The target was the flagellar protein FlhE from Pseudomonas.

Target sequence: MLSASRIALVLLAGLDVAMAGSYQSSAALPVIHSKGYLHTIELPVSRHVPPAAMIKNTSWSWNVAGWPQGLEVYLCQGASLCLDITRQRTGSTTFFDNRFADRKFHYAIRVGAAGRVPVAGQQGRVTINW

Starting nanobody, numbered sequentially along the chain: EVQLVESGGGLVQPGGSLTLSCAASGFISSIFIMAWYRQAPGKKRELVAGITDEGSTKYMDSVKGRFTISRDNAKNSVYLQMNSLRAEDTAVYYCATGLGNLDDDDDKGGYWLWGQGTLVTVSS

The predicted pose of the binder on its target:
């Protein structure tokens, strides 16, 4: 009796607890023909992410042909928050933890002035857990 | 929240100098470009100068040799030294930052954060 009343009281208080979940998103990475140009490649958000879900872990996988000199790779959420993932083609991070899971991620990639082009992009992927 | 705060605007005589400063309050990725734009009454906002994290710069033609942009990545700040000022430099000057490229018209600027502007008046 008390357990049912406590459950109902919590629901009436309007607490929104997002269920744990995950989505993956991927996009083709471009062929990079010019040095110094920053390419932004959007990663669609799953429409099944619950509102107000908070990130608990983020992982990524990206690849290009070979090991090109001077390639820089960033994983970004929204307009302002970017993690340098140049040195790890796969990995996971807590850097985006406690940010909303329903906001877009994108890759930002560039070949620096001392690097070499072309670079044949393959795929960039993100996995978001909440 | 992140804000860009400009300072250093004012009234100056032709031939004079001003230094504009802009600082971000909060985290901005070092990969972002930083730029100064200006808008005179009745005119479109135009790029005055931009600078990348790597130190590459771009200037509008009419300010080359007179204006110098610089940035301090550790302080998330950008500066515009304006020398040999002319009446046509009178405008509201805006600081802007974001992901993008100095020469890429296709990205429609690539800036997502803009300051409120600082007025520069060049007049006798």
């Amino acid at each position: 009796m008390l357990s049912a009343s406590r459950i109902a009281l919590v629901l009436l208080a309007g607490l929104d607890v997002a269920m744990a979940g995950s989505y993956q998103s991927s996009a083709a990475l471009p062929v990079i023909h010019s040095k110094g140009y920053l390419h932004t490649i959007e990663l669609p958000v799953s429409r099944h992410v619950p509102p107000a879900a908070m990130i608990k872990n983020t992982s990524w996988s990206w690849n290009v042909a070979g090991w090109p000199q001077g390639l820089e790779v960033y994983l970004c959420q929204g307009a302002s928050l970017c993690l340098d993932i140049t040195r790890q083609r796969t990995g996971s991070t807590t850097f985006f933890d406690n940010r909303f899971a329903d906001r877009k991620f994108h890759y930002a990639i560039r070949v620096g002035a001392a690097g070499r082009v072309p670079v044949a992009g393959q795929q960039g992927r993100v996995t978001i857990n909440w | 929240e992140v804000q860009l705060v400009e300072s250093g605007g004012g009234l100056v005589q032709p031939g004079g100098s001003l230094t504009l400063s802009c600082a971000a309050s909060g985290f901005i990725s070092s990969i972002f470009i930083m730029a100064w734009y200006r808008q005179a009454p009745g005119k479109k906002r135009e790029l005055v100068a931009g600078i990348t994290d790597e130190g590459s710069t771009k200037y509008m033609d009419s300010v080359k040799g007179r204006f110098t942009i610089s940035r301090d990545n550790a302080k998330n700040s950008v500066y515009l030294q304006m020398n040999s000022l002319r009446a046509e430099d009178t405008a509201v000057y805006y600081c802007a930052t974001g992901l993008g490229n100095l020469d890429d018209d296709d990205d429609k600027g690539g800036y997502w954060l803009w300051g409120q502007g600082t007025l520069v008046t060049v007049s006798s």

Every structure and binding outcome here was predicted by computation, and none was measured.

The first variant combined the binder mutations I31L, E54R and L99F. I31 had rested against the target's L38 and Y74, and L99 against its L38, C82 and H106. E54 had formed a salt bridge with target R110 while lying near the like-charged E72. Binding-wise, the variant was predicted to be impaired relative to the starting design. R54 paired with E72 but now faced R110, exchanging one repulsion for another. Both L31 and F99 lost target L38, and binder F27 left target L81, so poorer hydrophobic packing may have contributed.

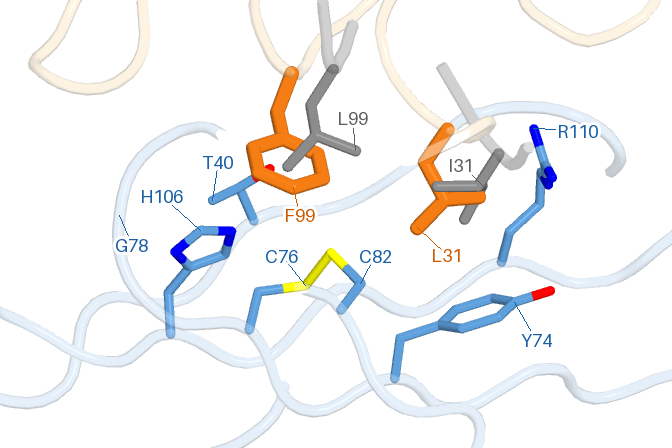
L99F and I31L near target Y74, C76, C82 and H106, with old side chains in gray, new ones in orange and target residues in blue. These views use one predicted model apiece and draw its polar contacts as dashes; the text follows the consensus of the predictions, so the two can differ.

Next came S30H, D103E and Y111Q, at binder positions that had made no lasting contact with FlhE. The bottom line was improved predicted binding, and this became the best design so far. H30 lay against target Y74 and formed a backbone-to-backbone hydrogen bond with C82, while E103 and Q111 only grazed target Y37 and A79, respectively. The histidine seemed the likeliest contributor, although it was not introduced alone.

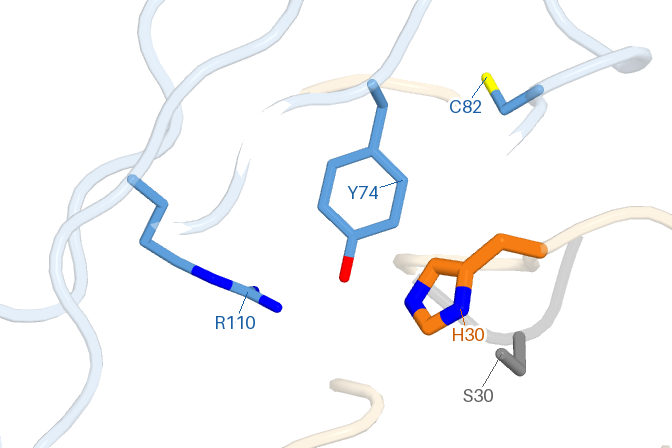
S30H beside target Y74, C82 and R110.

N101D changed a residue in CDR3, the binder's third binding loop, that had touched target Y37 and L38 and hydrogen-bonded to the L38 backbone. In silico, affinity declined sharply relative to the best design so far. D101 kept only the Y37 contact. Aspartate resembles asparagine in shape, but its side chain is charged and cannot donate a hydrogen bond, which suggested that the neutral amide mattered here.

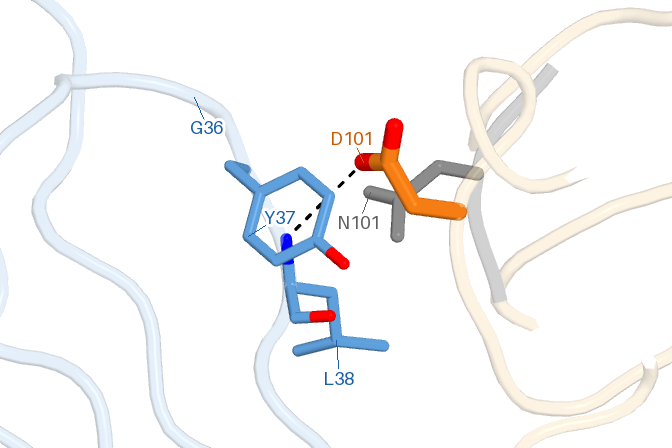
N101D beside target G36, Y37 and L38.

Q111R replaced a glutamine that had only brushed target A79. The modelled outcome was a complex of about the same stability, and Q111 stayed. R111 did form a salt bridge with target E42, but the cost of drawing charged groups away from water may have cancelled the attraction.

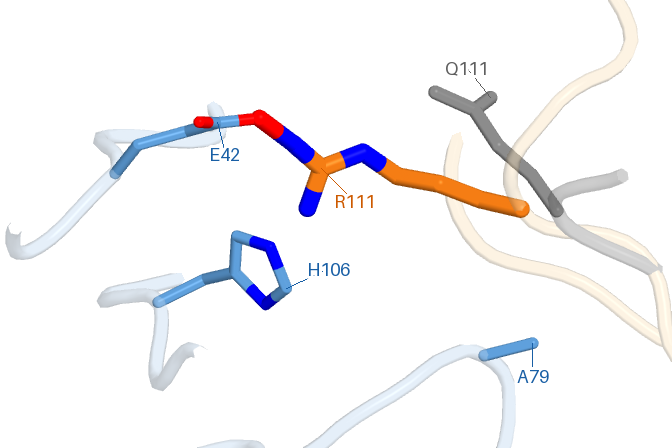
Q111R with target E42, A79 and H106.

H30V, E54D and E103M were tried together. H30 had engaged target Y74 and the C82 backbone, E54 had paired with R110, and E103 had skimmed Y37. Relative to the best design so far, the mutations greatly weakened the predicted association. V30 still met Y74 but lost the backbone bond, and neither D54 nor M103 held a contact. The shorter aspartate perhaps could not reach R110, though its share of the loss was unclear.

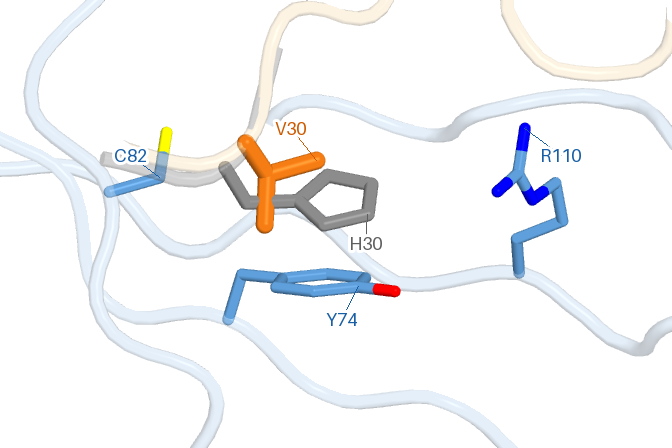
H30V near target Y74, C82 and R110.

H30W then changed only the histidine that met target Y74 and C82. In binding terms, the variant was predicted to be impaired. W30 remained against Y74, but the hydrogen bond to C82 disappeared. A side chain can influence where its own backbone sits, and the larger ring may have pushed this stretch out of alignment.

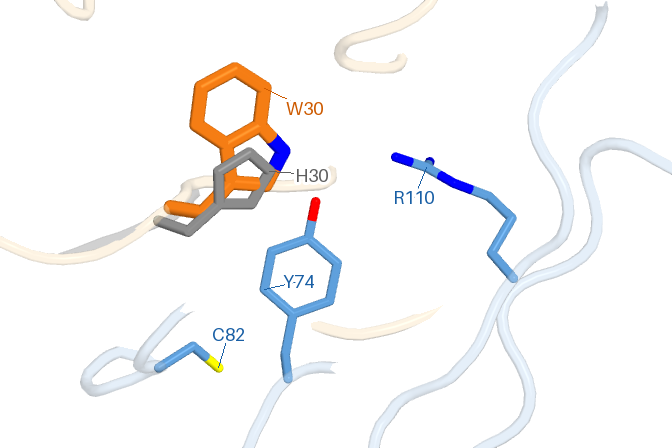
H30W near target Y74, C82 and R110.

Another variant carried H30G, N101D and Q111K. On the target, H30 had contacted Y74 and C82, N101 had held Y37 and L38, and Q111 had just reached A79. The bottom line was far poorer predicted binding. The binder could not be placed reliably, so there were no new contacts to interpret. N101D had been damaging alone and might have sufficed.

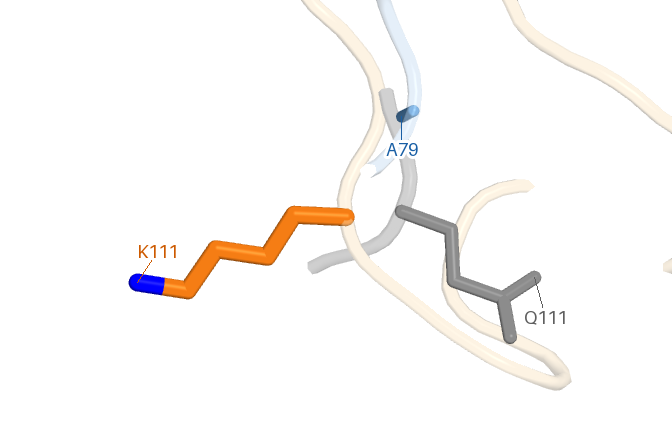
Q111K near target A79, with the variant laid onto the earlier design's pose.

H30W returned alongside L99H and Q111L. In the best design so far, H30 met target Y74 and C82, L99 leaned on C76, and Q111 grazed A79. In silico, the variant's affinity declined. Yet W30 bonded to the target's S80 backbone, H99 hydrogen-bonded to its A79 backbone and H106, and L111 touched its T40 and H106. Binder F32 meanwhile lost target Y74 and C82, a loss that may have outweighed the additions.

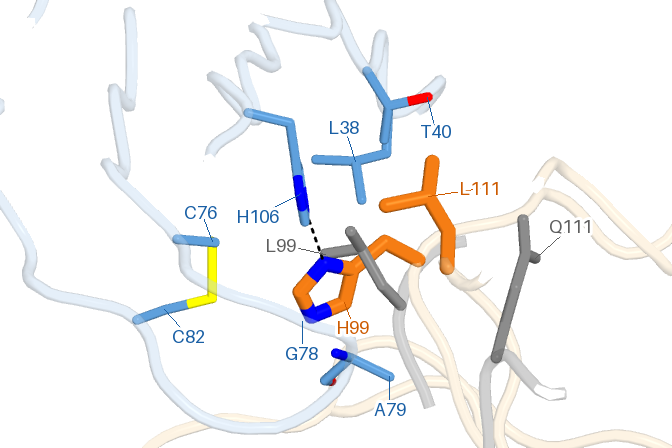
L99H and Q111L among target L38, T40, C76, A79 and H106.

F27D put a charge in place of a CDR1 ring that had rested on target L81 and F95. The computed outcome left the complex essentially unchanged in stability, and the mutation was not kept. D27 formed a salt bridge with target R99, apparently an even trade for the hydrophobic contacts.

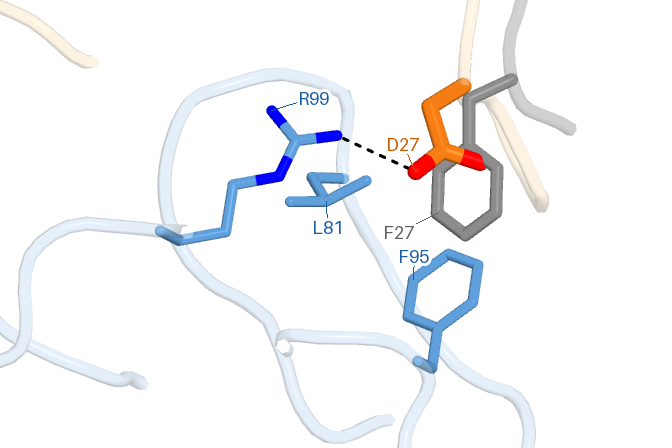
F27D with target L81, F95 and R99.

F32L, D53N and G98I altered all three binding loops. F32 had nestled among target L38, Y74, C82 and R110, D53 had formed a salt bridge with R110, and G98 had lightly touched A79. Relative to the best design so far, the predicted association was much weaker. No dependable pose emerged. Losing the ring, removing the charge or crowding the glycine's position could each have been responsible.

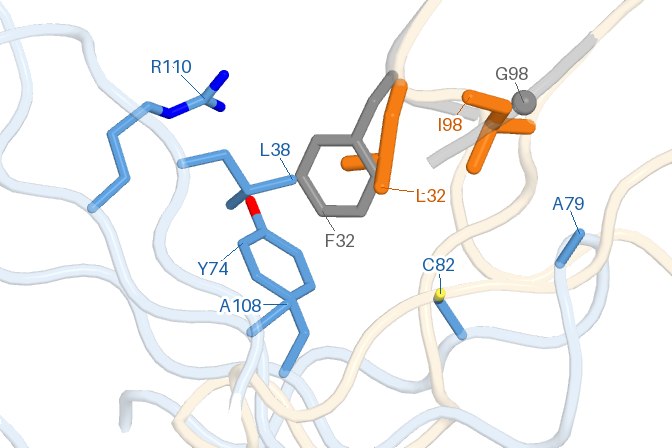
F32L and G98I near target L38, Y74, A79 and R110, with the variant laid onto the earlier design's pose.

T52R changed a CDR2 residue that had no persistent contact with the target. Binding-wise, the variant was predicted to be improved, and it became the best design so far. R52 made no persistent contact either. Elsewhere, binder S29 gained a backbone hydrogen bond with target S80, and L99 reached target T40. H30 eased off target Y74, while E54 lost both its packing against R110 and its unfavorable closeness to E72. The benefit seemed indirect, and the contacts did not reveal how arginine produced it.

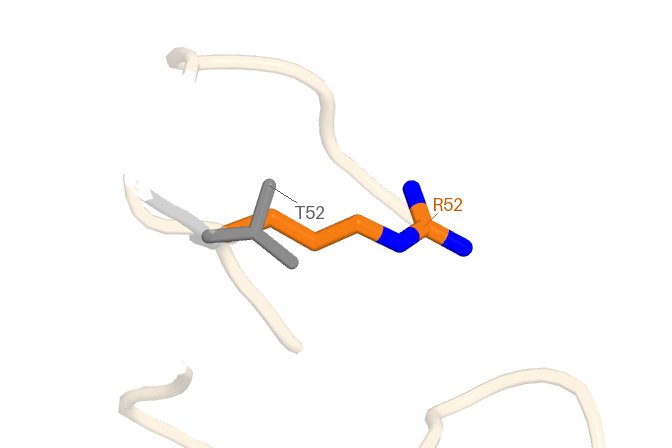
T52R, with no target residue close enough to be drawn.

S29F, F32Q and N101M were made on this new background. S29 had hydrogen-bonded to the target backbone at S80 and C82, F32 had sat among L38, Y74, C82 and R110, and N101 had held Y37 and L38. The bottom line was much poorer predicted binding. The model gave no trustworthy placement, plausibly because hydrogen-bonding side chains and a well-surrounded aromatic ring were removed together.

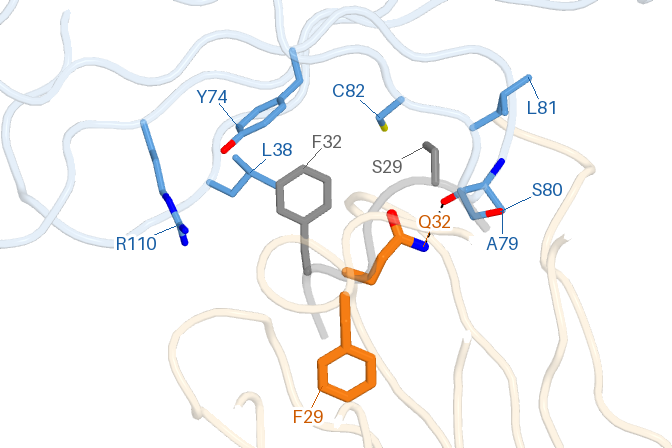
F32Q and S29F with target L38, Y74, S80, C82 and R110.

The next variant combined H30N and Q111Y with the reversion R52T. H30 had been grazing target Y74 and S80, and R52 had no steady partner. Q111 by now lay against target A79 and H106, with a hydrogen bond to the latter. In silico, affinity fell steeply relative to the best design so far. N30 touched target Y74 and C82, and Y111 stayed against H106 but hydrogen-bonded to E42 instead. Binder E54 again approached target E72, and L99 lost T40, so undoing T52R probably explained part of the decline.

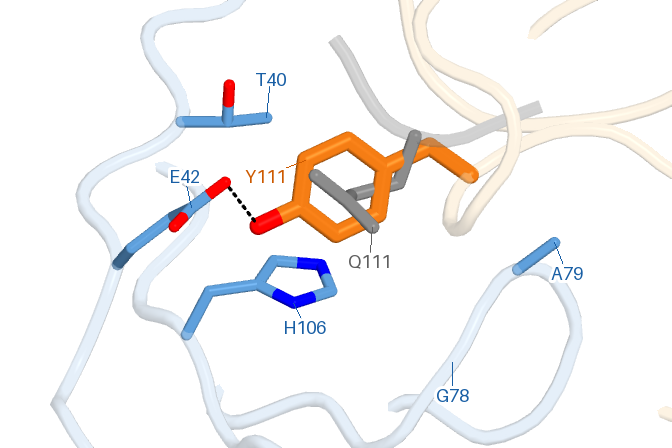
Q111Y among target T40, E42, A79 and H106.

F27L, I31A and D106P followed. F27 had touched target L81, whereas I31 and D106 had no stable contacts at this stage. The predicted outcome was a more stable complex, and all three mutations were carried forward. L27 kept L81, and A31 and P106 found no steady partners. Binder H30 regained target Y74, while F32 lost C82 and L99 lost L38. These contacts did not clearly explain the gain. Proline may have stiffened CDR3 helpfully, but no variant isolated it.

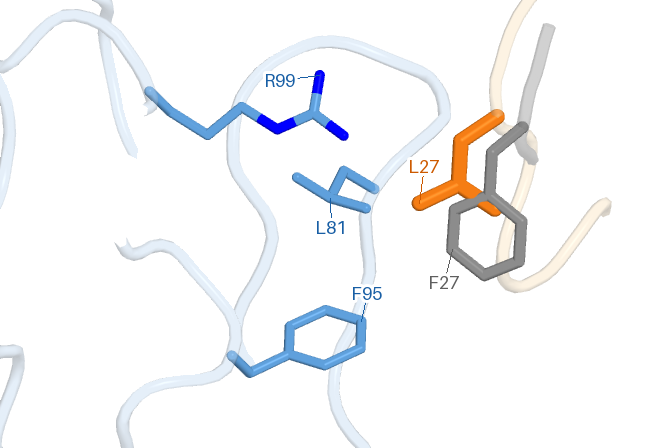
F27L with target L81, F95 and R99.

L27K, D53E and D104S altered, respectively, the contact with target L81, the salt bridge to R110, and a hydrogen bond and packing with Y37. Relative to the best design so far, they greatly weakened the modelled association. None of the new residues held a contact, the binder shifted, and its S29 lost its bonds to target S80. Glutamate kept the charge at position 53 but not the salt bridge, which could have reflected either its extra length or the overall movement.

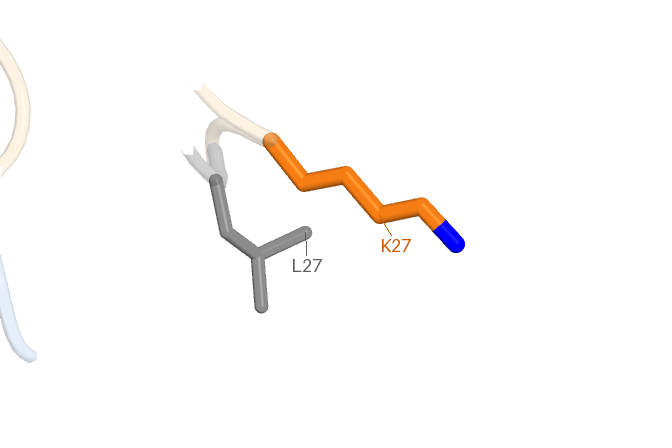
L27K, with the old binder laid onto the new pose and no target residue close enough to be drawn.

I28L, S29F and G98L came next. I28 had leaned on target S80, S29 had bonded to the S80 and C82 backbone, and G98 had brushed A79. As for binding, the variant was predicted to be impaired. The binder moved, bringing L28 to target Y74 and leaving F29 and L98 without steady partners. Its L27, H30 and F32 lost target L81, Y74 and L38, respectively. Added bulk at formerly small residues may have dislodged CDR1.

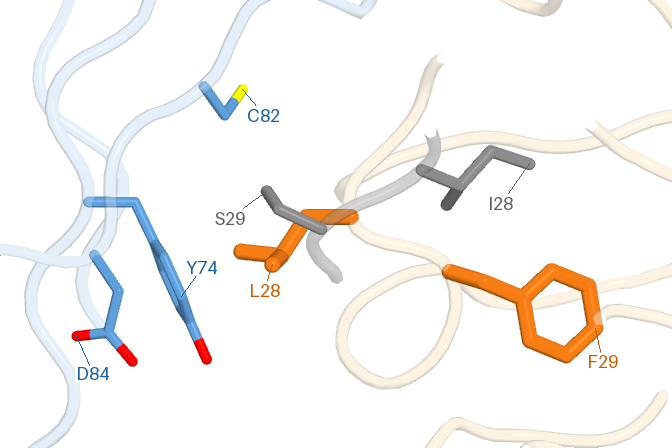
S29F and I28L near target Y74, C82 and D84, with the old binder laid onto the new pose.

S29N, H30F and F32W all fell within CDR1. S29 had bonded to target S80 and C82, H30 had rested on Y74, and F32 had contacted L38, Y74, A108 and R110. The bottom line was poorer predicted binding. N29 retained bonds to S80 and C82, but F30 left Y74 and only skimmed A79 and S80, while W32 lost A108. The larger rings may have fitted this surface less well.

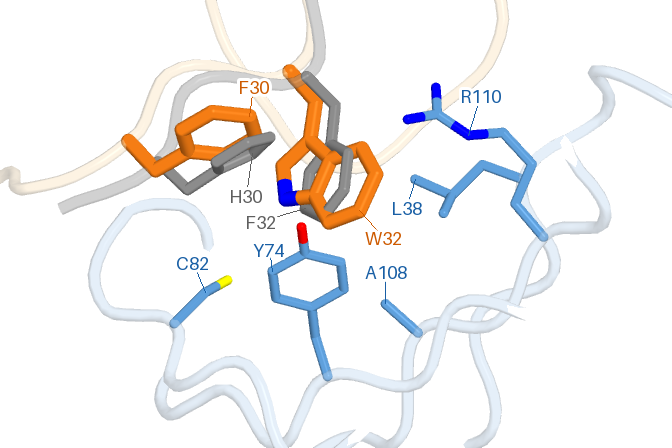
F32W and H30F among target L38, Y74, C82, A108 and R110.

S29R, N101S and Q111I replaced side chains that had hydrogen-bonded to the target: S29 to the S80 and C82 backbone, N101 to the L38 backbone, and Q111 to H106. In silico, affinity dropped far below that of the best design so far. In a shifted pose, R29 kept the backbone bond with S80 and reached F95, while I111 touched A79 and H106 without a hydrogen bond. S101 had no lasting contact, and binder D104 lost target Y37. The missing polar contacts were a likely cause, in line with the earlier N101D result.

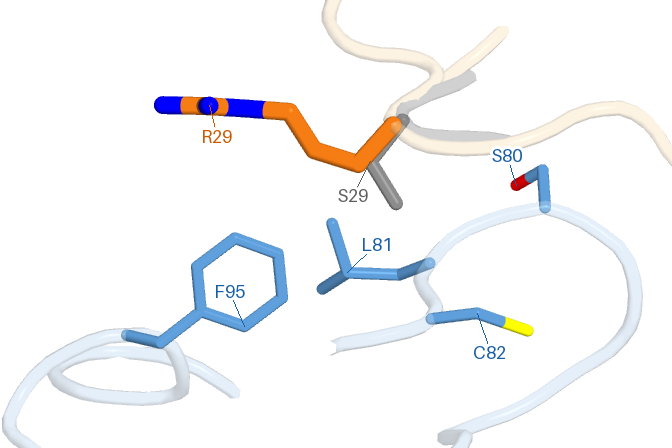
S29R with target S80, L81, C82 and F95.

The best design overall was the one produced by F27L, I31A and D106P, which also inherited S30H, T52R, D103E and Y111Q. It was predicted to bind far better than the starting nanobody, and its interface was modelled with confidence.

Final sequence: EVQLVESGGGLVQPGGSLTLSCAASGLISHAFIMAWYRQAPGKKRELVAGIRDEGSTKYMDSVKGRFTISRDNAKNSVYLQMNSLRAEDTAVYYCATGLGNLEDDPDKGGQWLWGQGTLVTVSS

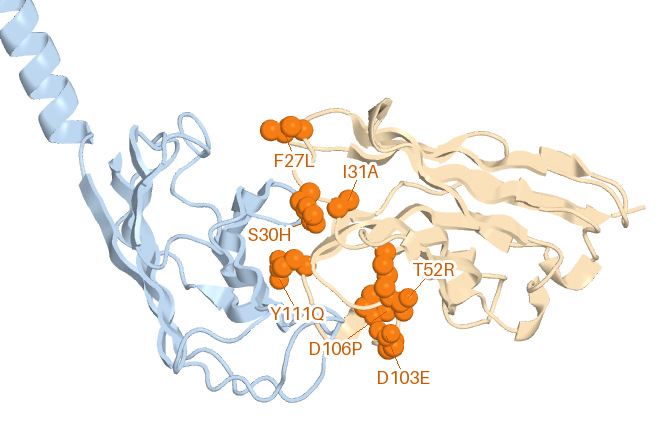
The whole final complex, with the target in pale blue, the binder in pale orange and side chains that differ from the start as orange spheres.

Taken together, the predictions favored a binder whose CDR1 lay along target S80 to C82. That meant leucine or phenylalanine at 27 against L81, isoleucine at 28 against S80, and a small hydrogen-bonding serine at 29, although aspartate at 27 was tolerated when it paired with target R99. They also favored histidine at 30 against target Y74, phenylalanine at 32 among L38, Y74, A108 and R110, and aspartate at 53 paired with R110. Binder E1 added a salt bridge to target R103 but was never varied.

In CDR3, the clearest predicted preference was for the neutral amide of N101 at target Y37 and L38, with D104 also engaging Y37. Leucine at 99 suited the patch formed by target T40, C76 and H106, and glutamine at 111 supplied a hydrogen bond to H106. In CDR2, arginine at 52 helped without a steady contact of its own.

The predictions argued most directly against aspartate at 101 and tryptophan at 30, each tested alone. Bulky residues at 29 or 98 and replacements for F32, D53 or L99 also fared poorly, but only in combinations, so those warnings were less certain. New salt bridges alone brought no predicted gain, and the favored designs kept F32, D53 and N101 on their target partners while the residues around them changed.